Substitutions in a minibinder against a Tetranychus lipid-recognition protein

The target was the MD-2-related lipid-recognition domain-containing protein from Tetranychus.

Target sequence: MIRTIAIFALFVACAQARNISFTNCASNGKIINVNVVPCDSDPCDFEPGQEVKLNGSFVSYKSESNPVLKTEVKMGNSWVQYPDVDTDACKYTSCPVKANNTYAYNVTLKVINWPVSFETEMRFRLLDSDEDTELVCGNTTIKVSNN

Starting binder sequence: EARRRYRFEEDEELSPDEREIIREVEREVRERGGENDEEIREFVIMYLQFYRILYKMPRPEKPGASARKIRRKAREVLSEIKEPIYKEFKELRQ

In silico complex, binder last:
Amino acid sequence: MIRTIAIFALFVACAQARNISFTNCASNGKIINVNVVPCDSDPCDFEPGQEVKLNGSFVSYKSESNPVLKTEVKMGNSWVQYPDVDTDACKYTSCPVKANNTYAYNVTLKVINWPVSFETEMRFRLLDSDEDTELVCGNTTIKVSNN
Amino acid sequence: EARRRYRFEEDEELSPDEREIIREVEREVRERGGENDEEIREFVIMYLQFYRILYKMPRPEKPGASARKIRRKAREVLSEIKEPIYKEFKELRQ
Repeated sequence: MIRTIAIFALFVACAQARNISFTNCASNGKIINVNVVPCDSDPCDFEPGQEVKLNGSFVSYKSESNPVLKTEVKMGNSWVQYPDVDTDACKYTSCPVKANNTYAYNVTLKVINWPVSFETEMRFRLLDSDEDTELVCGNTTIKVSNN
Repeated sequence: EARRRYRFEEDEELSPDEREIIREVEREVRERGGENDEEIREFVIMYLQFYRILYKMPRPEKPGASARKIRRKAREVLSEIKEPIYKEFKELRQ
């Protein structure tokens, strides 16, 4: 019975993290990995309103002191900008971004309160300050379950 | 209750655009054989919640985009996802 008690105590602290599948979609850099907390499946299955943390690293092949972040969710054939994620990428990574260096990123977002369950693509794009050049692009699938 | 969780307090907070969307969706759902008034109302409320989310999502990439462009985009997206949303709604009711 001692093992059972210890297991229950550990469950209080357990928020699972997972490296998830993704596609790099830019030629001027790459995302090295995407770690999501909490996430215990691939695709991650979120609840509306849930707080989610994305962590990982990336490399840009071009320097940019003030990169712009676009966080988008696919709705039908359209990409729609995700709310409450700042476009100032320097809030989520170290700036200036120097070419061919590896940088960590950390983004916290809140899952939109969608009224039904669905599965879709999310895309994260890092752009130069003029929004002309796509430095880094990651595309992944997510699921939201409204239970 | 679920109604208050997913929508506005009362109809009097509906914009002209939202009232038009409600009428169009109600008509379309009834044409599809939606015969339960409560089920139709639940779907219309959910559809409107999607519209409000899409309309109030962060501004386009360039500042100063007109409200008309934002509404047009929201309606366009909503039209593109209407069938998947309706299918999911029907499955939840089974």

All structures and binding effects described here were computed, not measured.

The substitutions K73H, V77L and E88N, all in the binder's fourth helix, yielded a design predicted to grip the target about as firmly as the template, meaning the best design so far, here the starting binder. Together they removed two charges and lengthened an aliphatic side chain. Neither binder could be placed reliably on the target, and the template was kept.

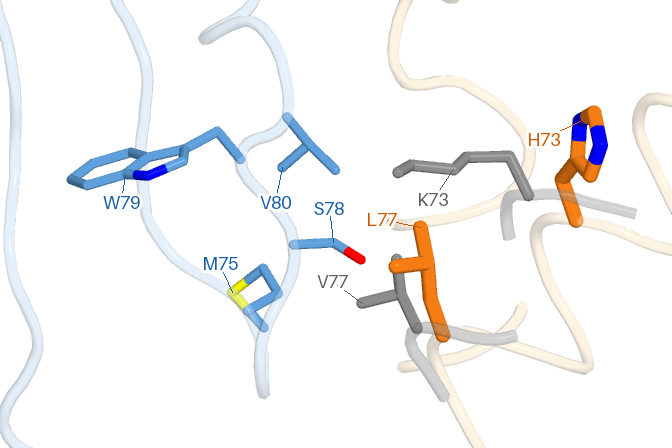
V77L and K73H with target M75, S78, W79 and V80, showing old side chains in gray, new ones in orange and target residues in blue. Here and below, any dashes link polar atoms that lie close in one sampled model; the text follows the consensus of the predictions, so the two can differ.

The predicted consequence of M57H and I81V was weakened binding. A flexible, nonpolar methionine in the third helix became a polar ring, and an isoleucine in the fourth lost a carbon. Reduced hydrophobic surface may have been responsible, but the binding geometry remained uncertain.

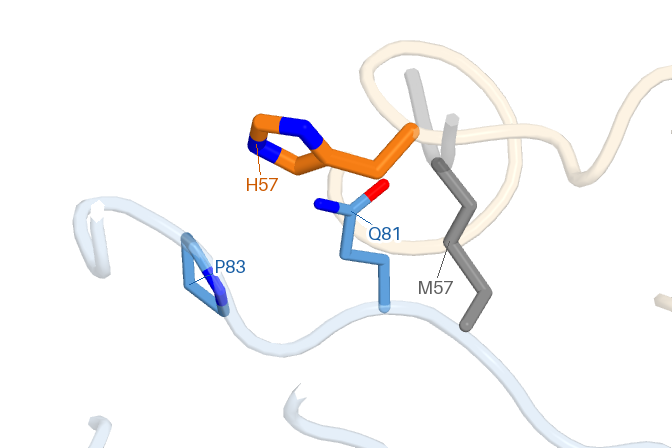
M57H with target Q81 and P83, the old binder overlaid on the new pose.

When Q49E, I53F and L54V were examined together, modelled binding was diminished. They added a negative charge to the third helix and reshaped two of its hydrophobic side chains, one larger and one smaller. Without a dependable pose, none could be singled out.

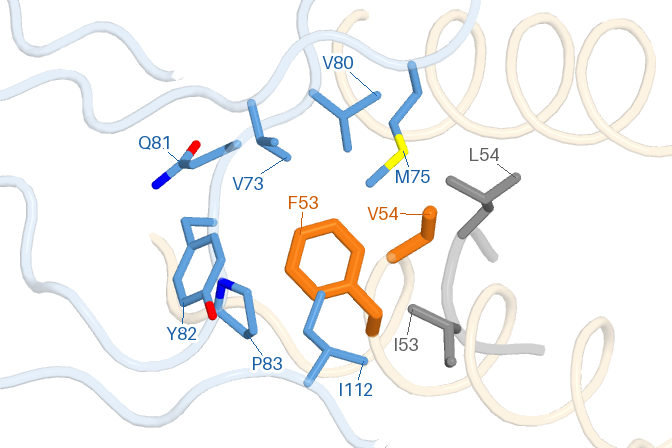
I53F and L54V with target residues including M75, V80, P83 and I112.

For E88S alone, the computed verdict was an impaired binder. A long, acidic side chain in the fourth helix gave way to a short, neutral one, but there were no trustworthy contacts to explain the loss.

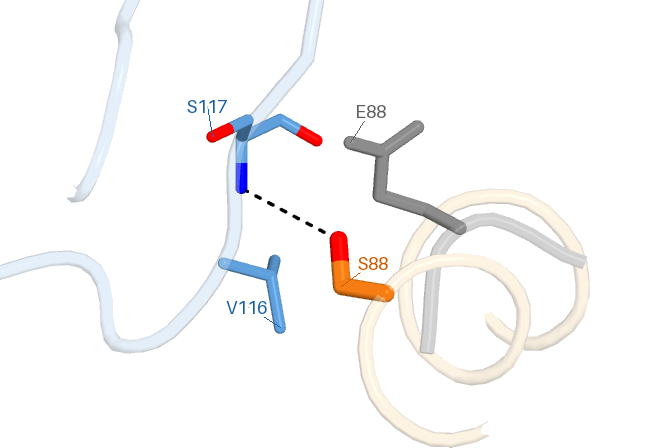
E88S with target V116 and S117.

The model estimated that F50G reduced binding. Glycine removed an aromatic ring from the third helix and also tends to destabilize helices. Either effect could have mattered, although the pose was again unresolved.

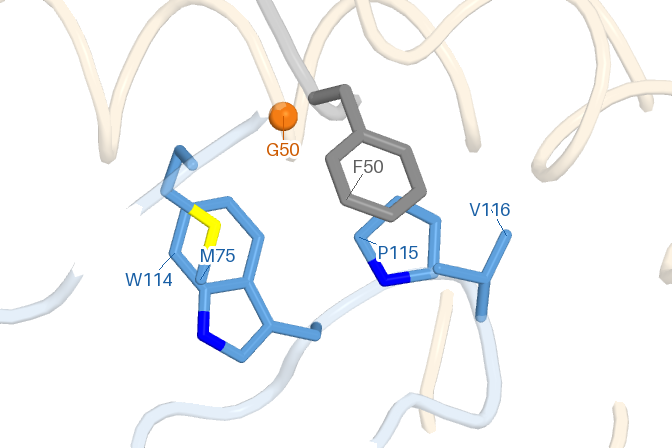
F50G with target M75, W114, P115 and V116.

The variant carrying I53L, I81T and E88F underperformed the template in predicted binding. It exchanged one aliphatic isomer for another in the third helix, while the fourth gained a hydroxyl at position 81 and an aromatic ring at 88. No reliable interface emerged to separate these effects.

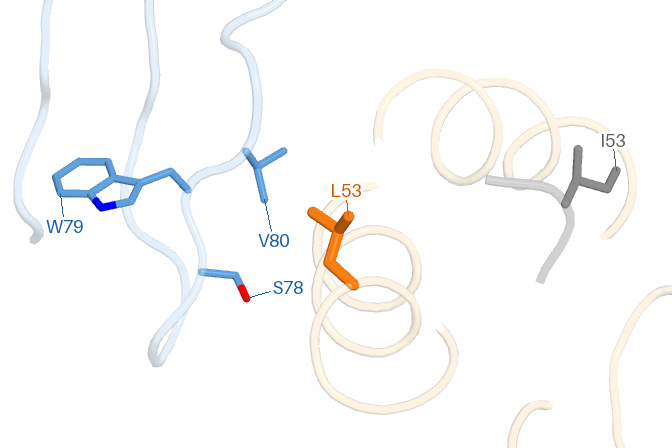
I53L with target S78, W79 and V80, the old binder overlaid on the new pose.

Combining I53N, E61Q and E88A gave a design expected to hold the target less firmly than the template. An isoleucine in the third helix became polar, and two negative charges were removed. Its placement on the target was also uncertain, so the starting binder remained the template.

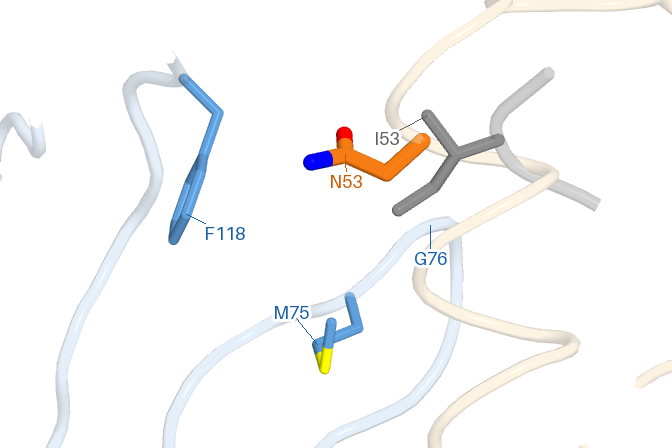
I53N with target M75, G76 and F118, the old binder overlaid on the new pose.

The computed result of V77I was strengthened binding. For the first time the binder took up a well-defined pose, with I77 of its fourth helix resting against the target's strand residues M75 and S78. Isoleucine keeps the branching of valine and adds one carbon, which plausibly improved the fit against the nonpolar methionine. Leucine, of the same size, had brought no gain earlier, so shape may have mattered, although its two accompanying substitutions could have masked a benefit. This design became the template.

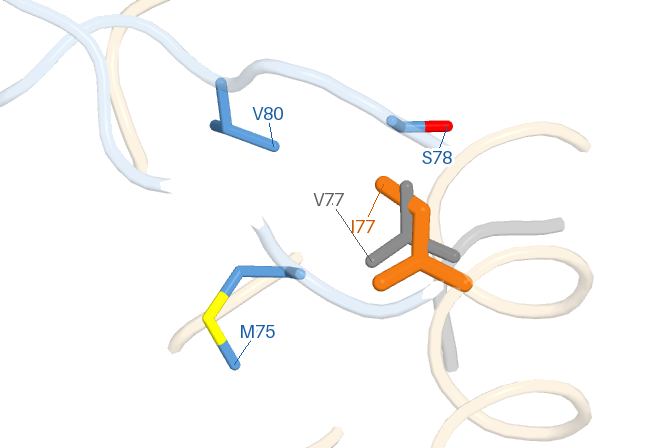
V77I with target M75, S78 and V80.

P58M and R68E were introduced next, and predicted binding was greatly enhanced. In the third helix, P58 had lain against target P83, whereas M58 only grazed target V80. Position 68, in the fourth helix, had no persistent target contact as either arginine or glutamate. Elsewhere, the binder's E80 gained a hydrogen bond to target N77.

The contacts of the substituted residues did not account for so large a gain. Removing proline may have let the backbone settle differently, or the charge reversal may have altered the electrostatics, but neither was tested alone. Both were carried into the new template.

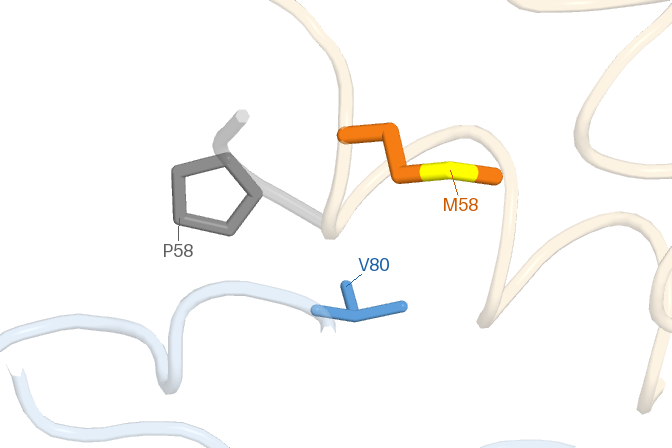
P58M with target V80, the old binder overlaid on the new pose.

The E80H variant was judged a poorer binder in the calculation. From the fourth helix, E80 had packed against the target's loop residue N77 and formed hydrogen bonds to both its backbone and its side chain. H80 merely brushed target G76 and N77. A carboxylate on a flexible chain is well suited to accepting hydrogen bonds from amide groups, and the histidine ring apparently could not reproduce that arrangement. E80 was retained.

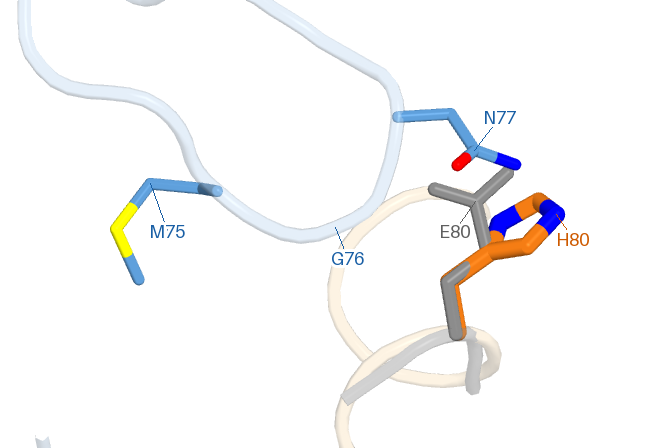
E80H with target M75, G76 and N77.

P84M was estimated to leave binding essentially unchanged. P84, in the fourth helix, had made no lasting contact, while the longer methionine reached target F118, and the binder's M57 gained packing against target P83. However, binder E80 lost a hydrogen bond to target N77, and binder I85 lost its contact with target V116. The gains and losses seem to have cancelled, and the template stood.

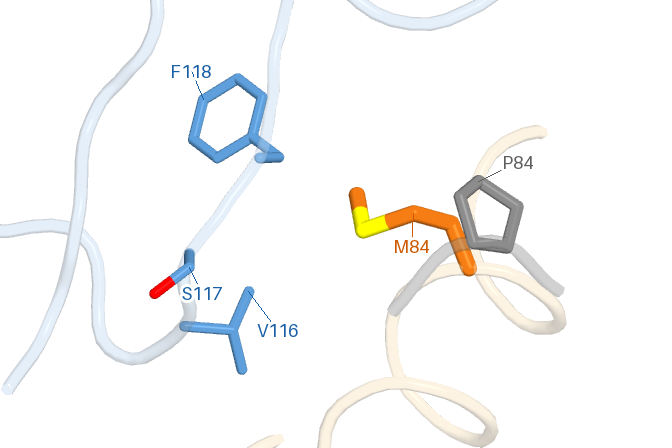
P84M with target V116, S117 and F118.

With R5V, I85E and L92M, modelled binding fell far below that of the template. Position 5, in the first helix, did not engage the target before or after. In the fourth helix, I85 had packed against target V116 and L92 had lightly touched target V116 and N146, but neither replacement kept a steady contact. Binder E80 also lost a hydrogen bond to target N77, and binder E88 its packing against target S117. Replacing the nonpolar partner of a valine with a charged residue was the likeliest cause, though I85E was not isolated.

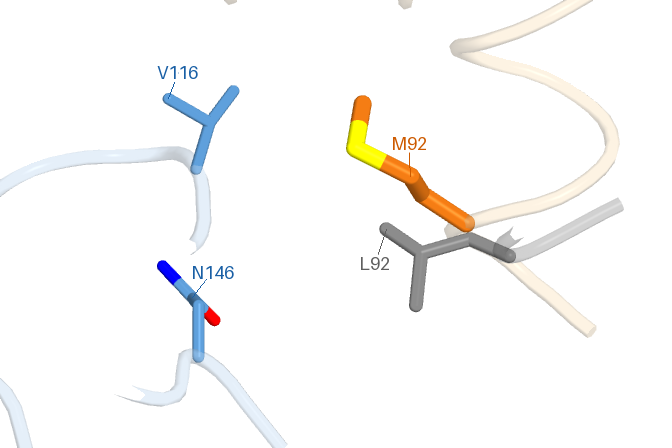
L92M with target V116 and N146.

E61Q produced a binder predicted to grip the target about as firmly as the template did. E61, in the third helix, had no stable contact, whereas Q61 lay against the target's strand residue Q81 and hydrogen-bonded to its backbone. The glutamine amide can donate a hydrogen bond, which a carboxylate cannot. Yet the new bond brought no clear benefit, perhaps because it only replaced bonds to water, and the template was unchanged.

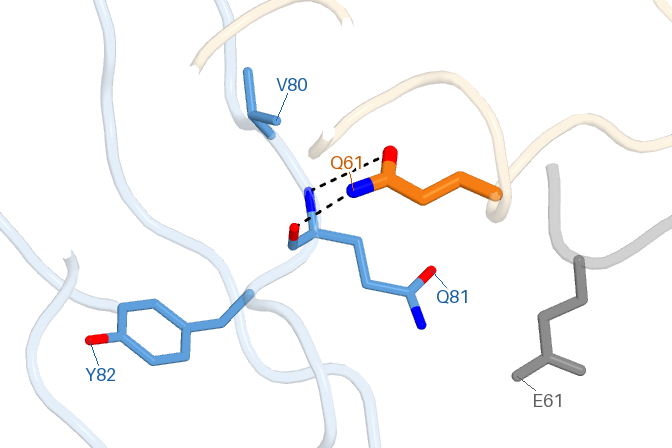
E61Q with target V80, Q81 and Y82, the old binder overlaid on the new pose.

The modelled effect of E61Q together with I81M and E88S was stronger binding. Q61 again bonded to the backbone of target Q81. The binder's I81 had packed against target M75 and F118, and the more flexible M81 kept both while also reaching target G76. Binder E88 had simply rested on target S117, whereas S88 hydrogen-bonded to that residue's backbone and packed against target V116. In the third helix, M57 gained contact with target P83 and L54 lost contact with target M75.

Since E61Q alone had been neutral, the gain probably required one or both of the other substitutions. E88S had been unfavorable in the starting binder, so any benefit from its short hydroxyl side chain presumably depended on a settled pose or on the other changes. All three passed into the new template.

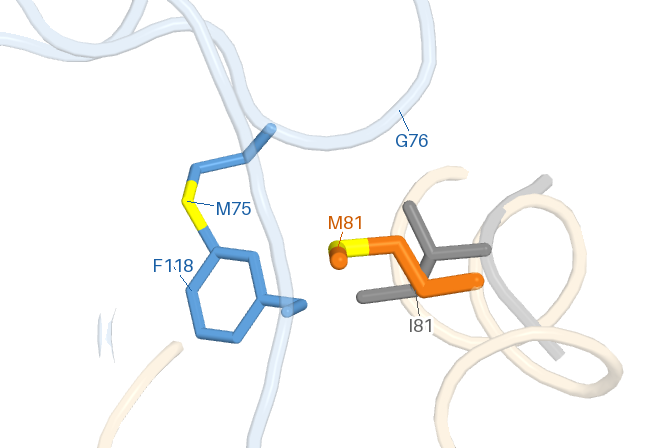
I81M with target M75, G76 and F118.

When I53R, M57N and S88T were tested, predicted binding was sharply diminished, and the binder no longer had a defined pose. I53 had packed against target W114, and M57 against target V80, P83, I112 and W114. Charged arginine and short, polar asparagine are poor partners for such a hydrophobic surface, which probably explains much of the loss. Threonine kept the hydroxyl at position 88, but its extra methyl group could also have disturbed the fit at target V116 and S117. None was adopted.

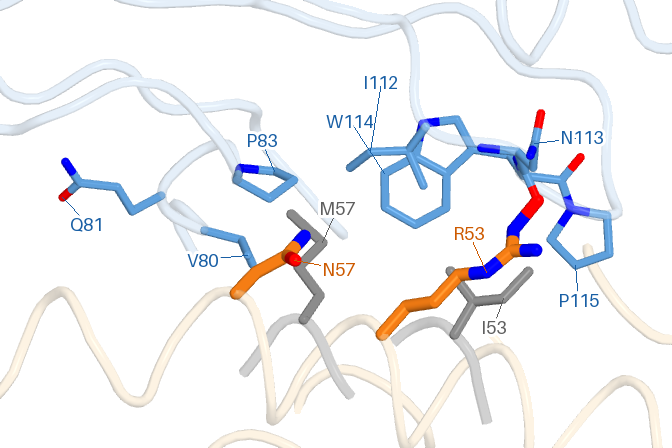
M57N and I53R with target residues including V80, P83, I112 and W114.

For R4K, the computed verdict was a roughly equivalent binder. The substitution preserved a positive charge in the first helix, where neither side chain contacted the target consistently. The template kept its arginine.

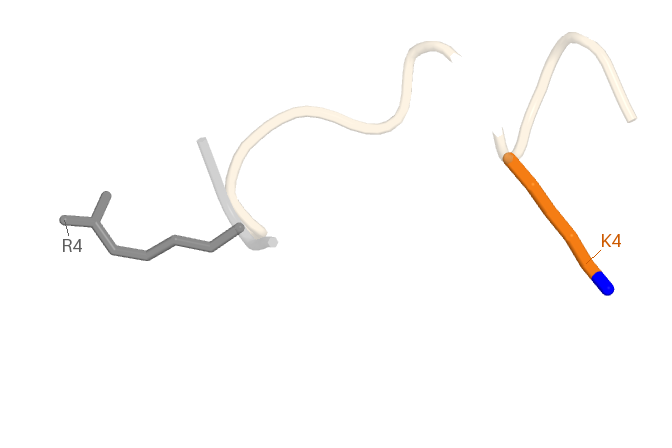
R4K, the old binder overlaid on the new pose, with no target residue near enough to be drawn.

The model estimated that M58I, K73L and I77F together weakened binding, and the binder shifted to a different pose. M58 had only grazed target V80, while I58 packed against target P115 and V116. Binder K73 had hydrogen-bonded to target S78, which leucine could not do, and L73 made no steady contact. Binder I77 had sat against target M75 and S78, whereas F77 kept M75 and met the target loop from I112 to P115. The larger ring and the lost hydrogen bond may both have encouraged the shift, and the new hydrophobic contacts evidently did not compensate.

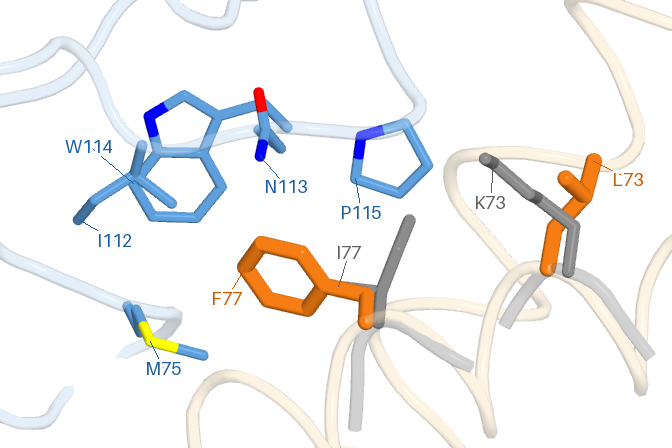
I77F and K73L with target M75, I112, N113, W114 and P115.

The best design overall therefore carried P58M, E61Q, R68E, V77I, I81M and E88S. It was predicted to bind far better than the starting binder, through a confidently modelled interface.

Final binder sequence: EARRRYRFEEDEELSPDEREIIREVEREVRERGGENDEEIREFVIMYLQFYRILYKMMRPQKPGASAEKIRRKAREILSEMKEPIYKSFKELRQ

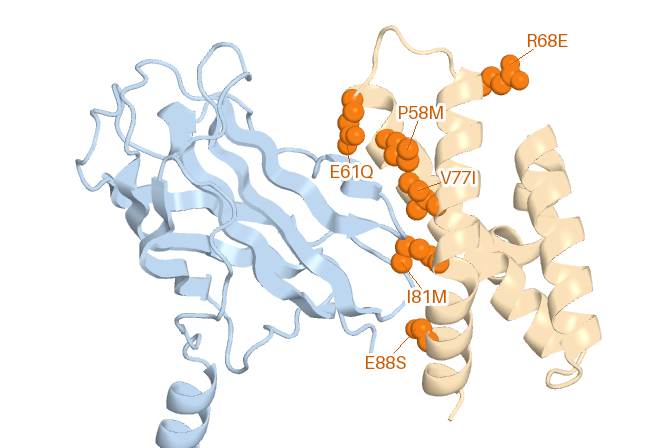
The final complex, with the target in pale blue, the binder in pale orange and side chains that differ from the start as orange spheres.

The predictions favored a binder that covered the target's hydrophobic residues with two helices. In the third helix, M46, Q49 and F50 met target P115, with M46 and F50 also covering V116. Binder F50 further contacted target M75 and W114, I53 and L54 lay against W114, and M57 spanned target V80, P83, I112 and W114. In the fourth helix, I77 and M81 shared target M75, M81 reached target F118, and I85 met target V116. The preferred side chains were aromatic at binder position 50 and aliphatic or methionine at 53, 54, 57, 77, 81 and 85, although only 50 and 77 were varied alone.

Polar side chains supplied the hydrogen bonds: binder E80 to target N77, K73 to target S78, S88 to the backbone of target S117, and Q61 to the backbone of target Q81. Glutamate at 80 had the most direct support, while glutamine at 61 made little difference by itself. The pairing of M58 and E68 was also strongly favored, despite making almost no contact.

The predictions argued against glycine at binder position 50 and histidine at 80. Less directly, they disfavored polar or charged residues at 53, 57 and 85, and a bulky ring at 77 combined with loss of the lysine at 73. Added contacts were not enough in themselves, and the favored designs preserved both the hydrophobic packing and the hydrogen bonds to target N77.